# Fitting a nanobody to the helical face of a thioredoxin family protein

This site on a thioredoxin family protein from Bacillaceae posed a mixed chemical problem. Its methionine, isoleucine and valine side chains offered a greasy surface to cover, but among them lay hydroxyls, lysines and exposed backbone, all costly to pull out of water without a polar partner.

Target sequence: MMEWKLEQWREEVEKAESVFLYLYTPLCGTCMVASKMLTIITAMKPELKFGKMDMNYAKDLARQYQIESVPCLLVINNKEVKEKVYRFESVPHLLTICQSHTSL

Starting nanobody: QVQLVESGGGLVQAGGSLRLSCAASGFKLDDSLVAWFRRAPGKEREFVAYIISEMGITEYTDSVKGRFTISRDHAKNTVSLQMNSLRPEDTAVYYCAKIEQGQGGPETYWGQGTRVTVSA

Folding the sequences together gives this model.
Amino acid sequence: MMEWKLEQWREEVEKAESVFLYLYTPLCGTCMVASKMLTIITAMKPELKFGKMDMNYAKDLARQYQIESVPCLLVINNKEVKEKVYRFESVPHLLTICQSHTSL
Amino acid sequence: QVQLVESGGGLVQAGGSLRLSCAASGFKLDDSLVAWFRRAPGKEREFVAYIISEMGITEYTDSVKGRFTISRDHAKNTVSLQMNSLRPEDTAVYYCAKIEQGQGGPETYWGQGTRVTVSA
């Protein structure tokens, strides 16, 4: 997953139908496992628009989307928040979520 | 040079067992995310199992849970997939893969694959 700055995030939301943003912090233990799960998904589905962002540099975004904790997968479809995922239960579960919000 | 070689595939009757092995060279399994995938004829590649060695965490896709076991041998630098109670729908080419989190996105290194055929 590519590290996104706020301006890049805005560009991707404007041009893509579905965008997935992984929010994390560097010293978050549960974020390590979540990151590995999402890495598997990006390897399976390289066409999906995934980015990651350190929430310490995304406080305005966190307030805008009412992000409660990390790890969080923010799912945007047609410029609207469709889902905020805080529980990273399994790779199949996450894949189902990602596929349900794409036209592919 | 990163290299992955799968072995242990073959023809087996339903209800039988096979053990697949993935030998890694050019990297240590302890430092990497390694997973098993499979591709059935005419279908897309699907996730089967992974192991996070430093955390002792394993996960399986639902259709193989309870039948397949992923394991690792640090000394041999290998990952294995024990497949029990095999069904015809498990017929596929099985791949191990090294998946890296690069700054520019994921980099995936695939093995050549090993064929598993499960006959009724």

The structures and binding effects described here were predicted, and none was measured. Residues are numbered sequentially along each chain, without an antibody numbering scheme.

In the starting model, the binder's framework residues Phe37 and Phe47 covered target Ile40 and Met44, while binder Glu44 formed a salt bridge with target Lys45. CDR1 and CDR2 lay along the helix carrying target Lys36 and Ile40, and CDR3 reached toward the target's N-terminus. Each round modified the working design, meaning the best one so far.

## CDR2 packing and the base of CDR3

In round 1, binder Met55 to Ile left predicted affinity about where it was. In CDR2, methionine had rested against target Met32 and Val33, whereas the shorter, branched isoleucine reached only Met32. The Val33 contact apparently mattered little here, and the working design kept Met55.

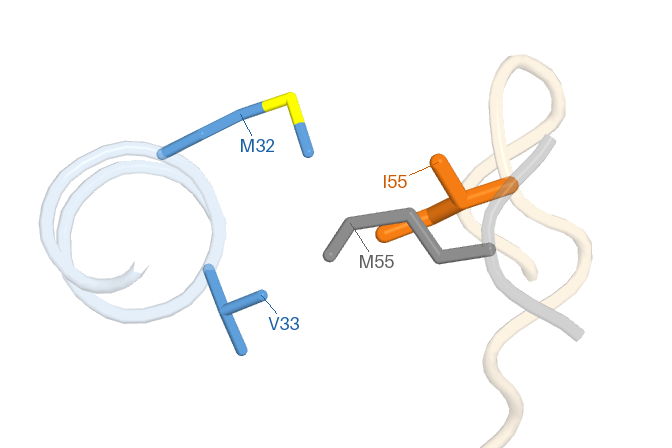
Binder Met55 to Ile beside target Met32 and Val33, with the old side chain gray, the new one orange and target residues blue. The close-ups each come from a single predicted structure, whose polar contacts are dashed; the description keeps to bonds found in a majority of the models.

Round 2 changed binder Thr108 to Ala, which raised predicted binding. This CDR3 threonine had packed against target Ala43, while alanine only grazed it, so added contact could not explain the gain. Removing a hydroxyl beside a nonpolar group may have helped, or the loop may have settled differently. Ala108 entered the working design.

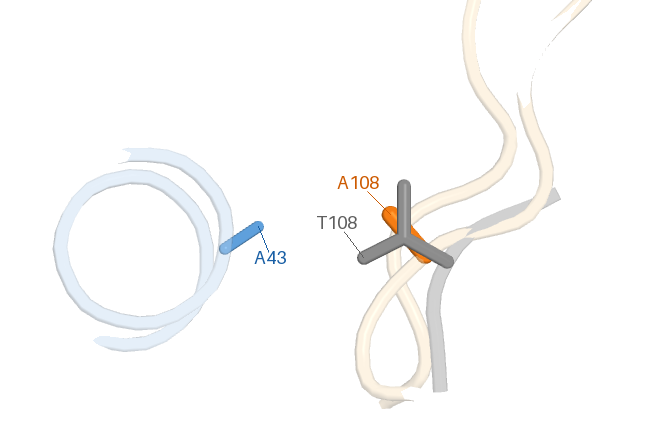
Binder Thr108 to Ala beside target Ala43.

The round 3 variant, binder Tyr50 to Phe, was modelled as neither stronger nor weaker than the working design. The CDR2 ring kept its contacts with target Ile40 and Val91 and added Met37. Binder Leu33 and Met55 also picked up target Thr39 and Met32, respectively. The hydroxyl seemed dispensable, but the extra contacts brought no clear benefit, and Tyr50 stayed.

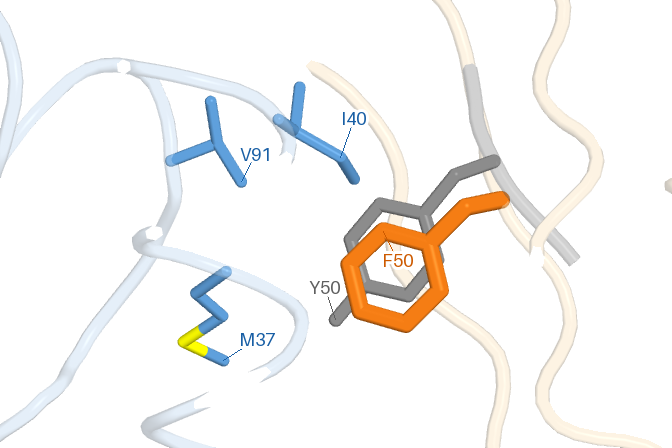
Binder Tyr50 to Phe among target Met37, Ile40 and Val91.

## Around target Val91

With binder Glu59 to Ile in round 4, the nanobody was predicted to bind far less strongly. This CDR2 glutamate had lain against target Ser90 and Val91 and hydrogen-bonded to the Val91 backbone. The variant could not be placed reliably, leaving its contacts unknown. Isoleucine's side chain cannot accept a hydrogen bond, a plausible reason for the loss.

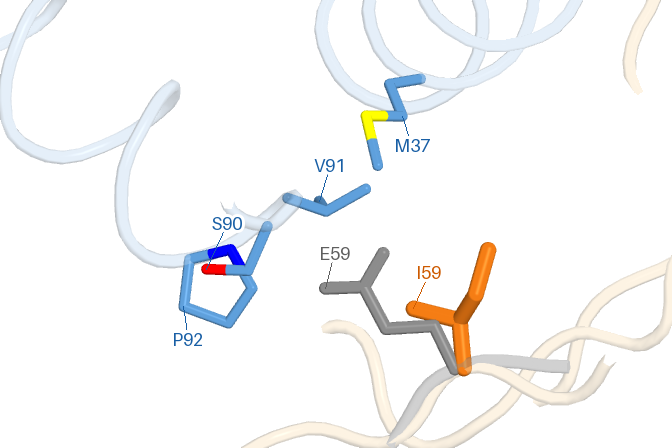
Binder Glu59 to Ile, laid onto the earlier design's pose, near target Met37, Ser90, Val91 and Pro92.

Round 5 combined binder Glu59 to Trp with Gln101 to Tyr, and the variant was expected to lose a great deal of affinity. It gave up the same glutamate along with a CDR3 glutamine that, in the working design, hydrogen-bonded to target Lys36. No dependable binding geometry emerged, and the damage could not be divided between the changes.

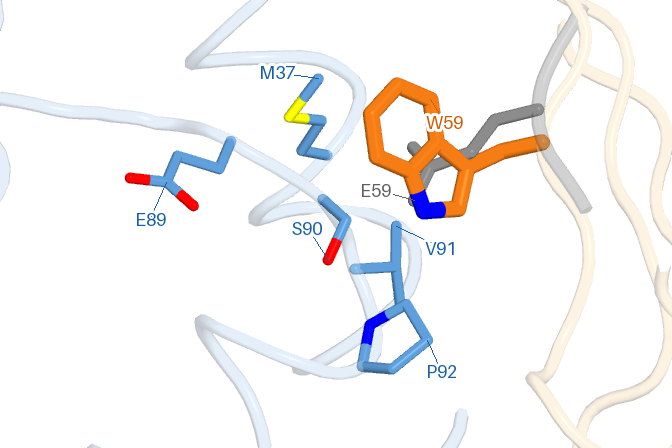
Binder Glu59 to Trp near target Met37, Glu89, Ser90, Val91 and Pro92.

When round 6 changed binder Tyr50 to Leu, the complex was predicted to form much less readily. Tyrosine had covered target Ile40 and Val91, but the leucine model was too uncertain to read. Since phenylalanine had been tolerated, the position probably needed the reach and flat face of an aromatic ring as well as hydrophobicity.

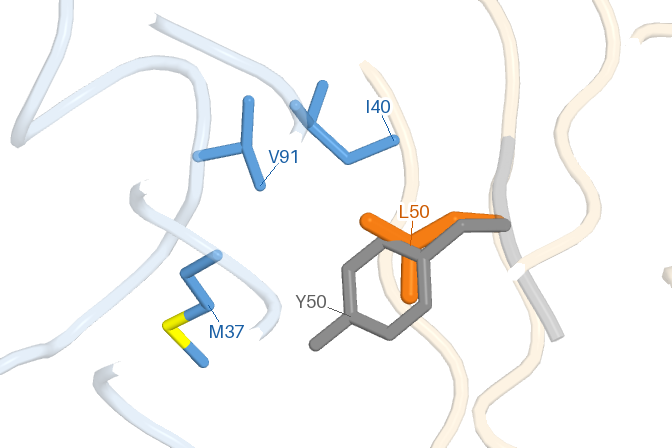
Binder Tyr50 to Leu near target Met37, Ile40 and Val91.

## CDR3 along the helix

Under binder Glu107 to Lys in round 7, computed affinity moved downward. Glutamate had leaned on target Ala43 in the working design, and the lysine variant had no trustworthy placement. Reversing a charge near a lysine-bearing face could have been unfavorable, though no contacts were available to test that idea.

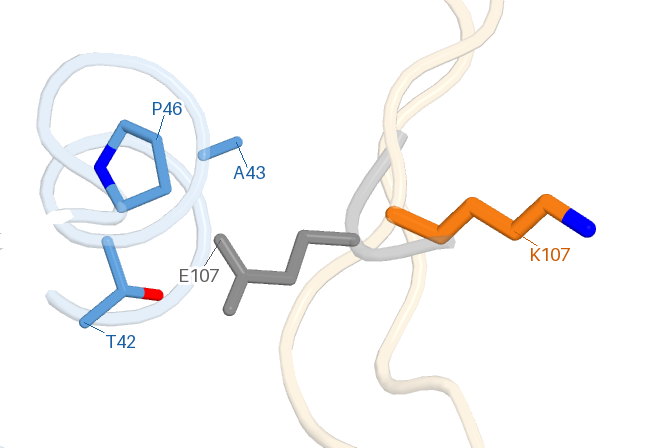
Binder Glu107 to Lys near target Thr42, Ala43 and Pro46.

In round 8, binder Glu107 to Ile lowered predicted binding too. Isoleucine lost the contact with target Ala43 and found no lasting replacement. Elsewhere, binder Gln101 traded its hydrogen bond to target Lys36 for packing and a backbone hydrogen bond at Met1, and binder Met55 gained target Met32. Because a neutral replacement also hurt, positive charge alone could not explain both results. Glutamate may have helped position the loop, and it stayed.

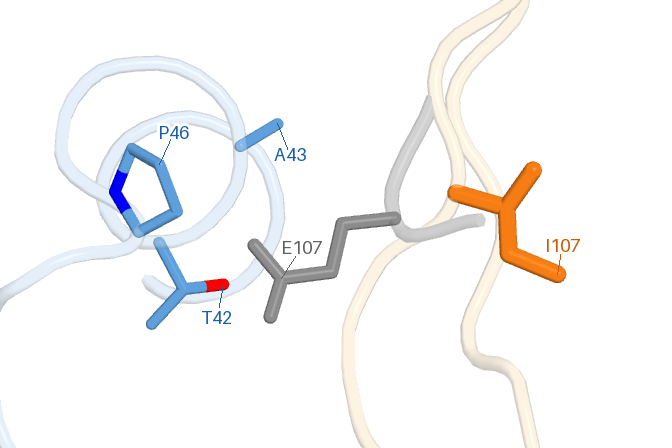
Binder Glu107 to Ile near target Thr42, Ala43 and Pro46.

Round 9 built binder Val34 to Ile and Gln101 to Asp into one variant, which came out as the stronger predicted binder. Neither residue at CDR1 position 34 held a contact with the target. At position 101, the hydrogen bond to target Lys36 gave way to a salt bridge with Lys52, hydrogen bonds to Ser35 and the Met1 backbone, and packing against Thr39. Binder Met55 gained target Met32, while binder Ile99 lost target Ala43.

A short carboxylate plausibly suited this cluster of hydrogen-bond donors and positive charge, although Ile34 could have contributed from within the nanobody. Neither change was tested alone, and both were carried forward.

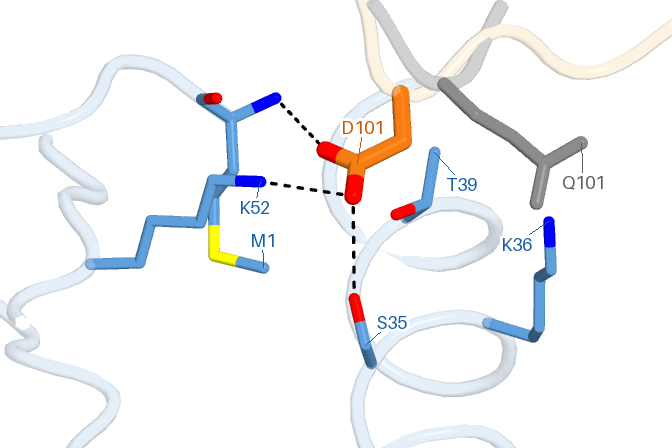
Binder Gln101 to Asp among target Met1, Ser35, Lys36, Thr39 and Lys52.

The round 10 variant, binder Asp101 to Ser with Glu107 to Gln, probably bound far less strongly, going by the prediction. Serine only brushed target Met1 and Thr39, losing aspartate's hydrogen bonds and salt bridge, and Gln107 did not hold the contact with target Ala43. Two negative charges disappeared together, so either or both could have mattered. The working design kept both acids.

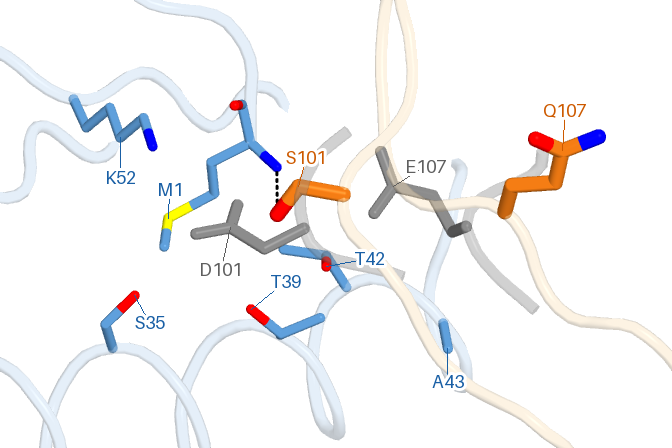
Binder Asp101 to Ser and Glu107 to Gln with target Met1, Ser35, Thr39, Thr42, Ala43 and Lys52.

## The rim of the interface

Binder Ile57 to Tyr, in round 11, was expected to cost affinity. The CDR2 isoleucine had by then only skimmed target Val33, whereas tyrosine packed against it, and binder Ile99 regained target Ala43. These added contacts did not explain the decline, and Ile57 was retained.

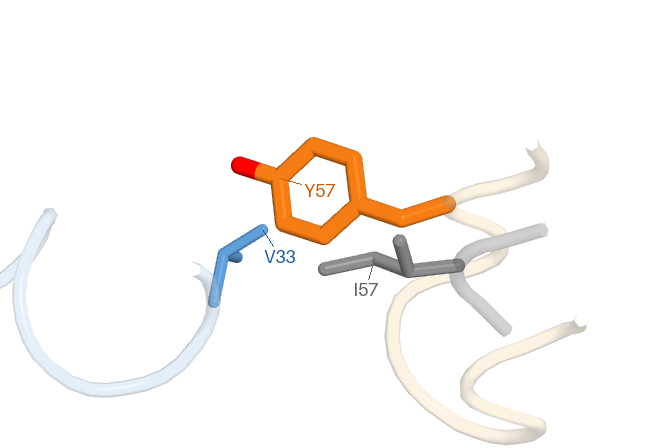
Binder Ile57 to Tyr beside target Val33.

After binder Gly102 to Tyr and Gln103 to Lys in round 12, the complex was predicted to form about as readily. Both original CDR3 residues had made glancing contact with target Met1, and Gln103 also with Met2 and Glu3. Neither replacement engaged the target consistently, suggesting that these side chains mostly faced solvent. The pair was not adopted.

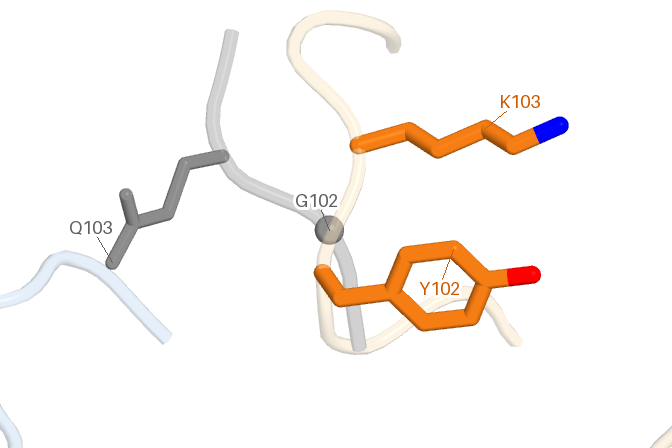
Binder Gly102 to Tyr and Gln103 to Lys, with the old binder laid onto the new pose and no target residue close enough to draw.

## CDR1 and CDR2 at target Lys36 and Val91

Under binder Leu33 to Tyr and Glu59 to Gln in round 13, computed affinity fell sharply. In CDR1, Leu33 had sat against target Lys36 and Ile40, while binder Glu59 held the target's Val91 backbone. The variant's placement was unresolved. Tyrosine might have crowded the helix, or the neutral amide might have been a poorer backbone partner, but this pairing could not distinguish the two.

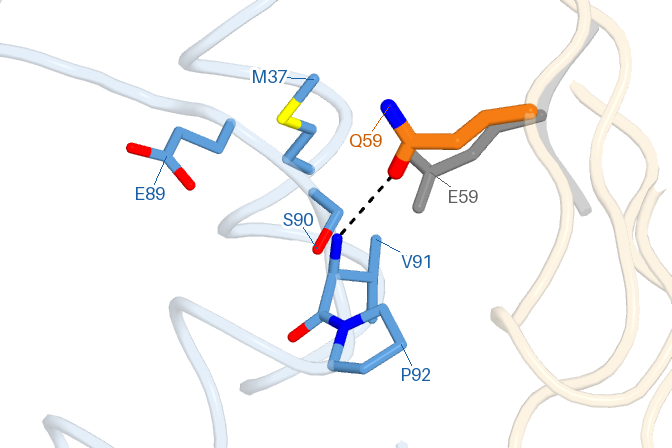
Binder Glu59 to Gln near target Met37, Glu89, Ser90, Val91 and Pro92.

Round 14 changed binder Ile52 to Thr, which reduced modelled binding. Both residues packed against target Lys36, but neighboring binder Met55 lost target Met32. A lysine has a hydrocarbon stem beneath its charge, and the larger, nonpolar isoleucine may have covered that stem better. Ile52 stayed.

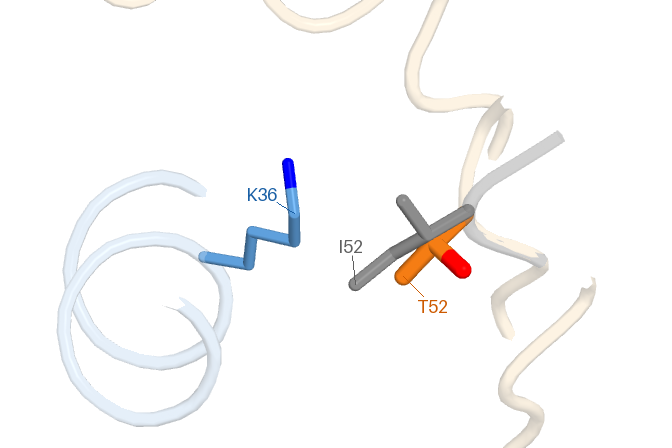
Binder Ile52 to Thr beside target Lys36.

The round 15 variant, binder Glu59 to Phe, was predicted to be much weaker than the working design. It yielded no reliable arrangement on the target, and a phenyl ring could not reproduce the hydrogen bond to the target's Val91 backbone. Aliphatic and aromatic replacements had now each failed alone, pointing to a need for polar chemistry here despite the greasy surroundings.

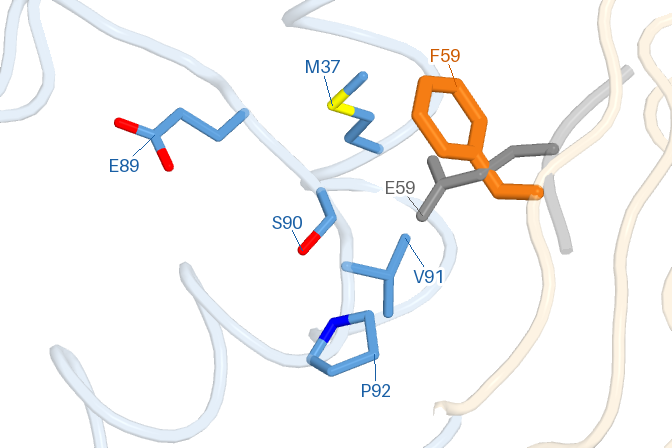
Binder Glu59 to Phe near target Met37, Glu89, Ser90, Val91 and Pro92.

## Between the target's N-terminus and the helix

With binder Pro106 to Val in round 16, the nanobody was predicted to bind far more strongly. This CDR3 proline had touched target Met1 at the start but had no persistent contact in the working design. Valine nestled against target Met1, Thr39 and Thr42, while binder Tyr50 gained target Met37 and binder Ile99 regained target Ala43.

Valine's branches probably suited the methionine and the threonine methyl groups, and releasing proline's backbone constraint may also have let the loop seat better. Val106 joined the working design.

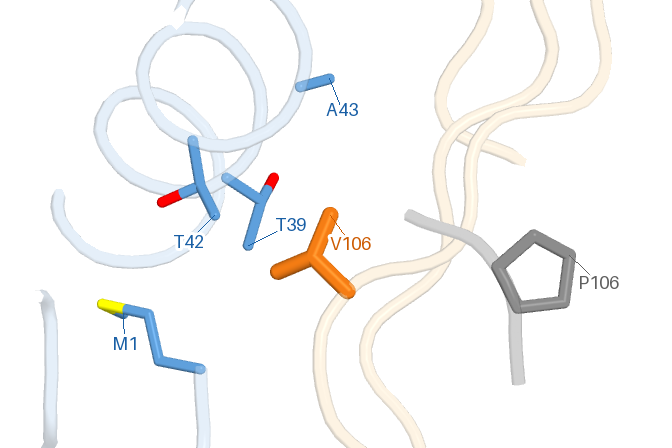
Binder Pro106 to Val, with the old binder laid onto the new pose, near target Met1, Thr39, Thr42 and Ala43.

Round 17 paired binder Gly105 to Lys with Val106 to Thr, and the variant was expected to lose affinity. Glycine had grazed target Met1 and Met2, and lysine grazed only Met1. Threonine kept target Thr39 and Thr42, added Ala43 and a hydrogen bond to Thr42, but lost Met1. That bond may not have repaid the cost of burying a hydroxyl, or replacing the flexible glycine may have strained the loop. Neither change was isolated or kept.

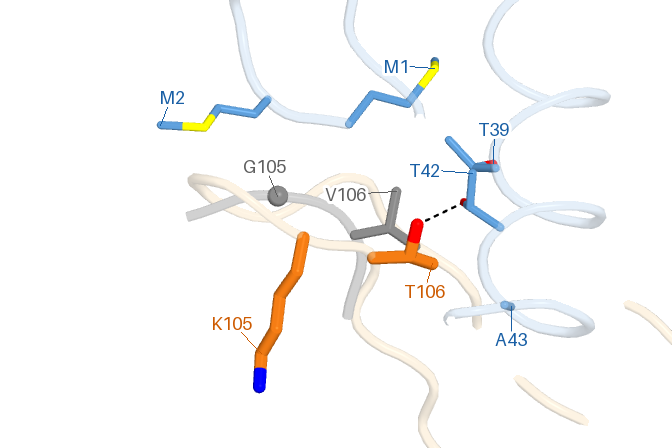
Binder Gly105 to Lys and Val106 to Thr near target Met1, Met2, Thr39, Thr42 and Ala43.

## The whole interface

The best design came from round 16 and carried Val34 to Ile, Gln101 to Asp, Pro106 to Val and Thr108 to Ala. Its predicted binding was far better than the starting nanobody's, and its interface was modelled with confidence.

Final nanobody: QVQLVESGGGLVQAGGSLRLSCAASGFKLDDSLIAWFRRAPGKEREFVAYIISEMGITEYTDSVKGRFTISRDHAKNTVSLQMNSLRPEDTAVYYCAKIEDGQGGVEAYWGQGTRVTVSA

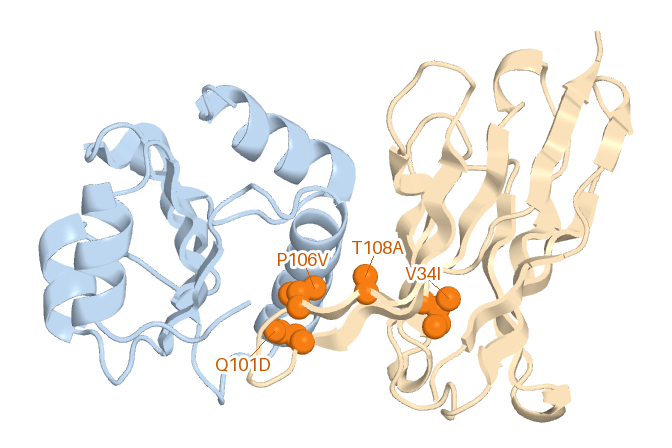
The final complex, with the target pale blue, the binder pale orange and side chains that differ from the start as orange spheres.

The predictions favored a hydrophobic center with well-placed acids around it. Binder Leu33, Phe37, Phe47, Tyr50 and Ile99 surrounded target Ile40. Of these, only position 50 was varied alone, and it preferred an aromatic ring. Binder Glu59 held the target's Val91 backbone, and every variant lacking it fared far worse. Binder Asp101, never tested separately, linked the target's Met1 backbone and Lys52.

The models also favored valine at binder position 106 against target Met1, Thr39 and Thr42, along with isoleucine at binder position 52, glutamate at 107 and a small alanine at 108. They argued against hydrophobic replacements at 59, leucine at 50, threonine at 52, tyrosine at 57, and stripping the acids from CDR3.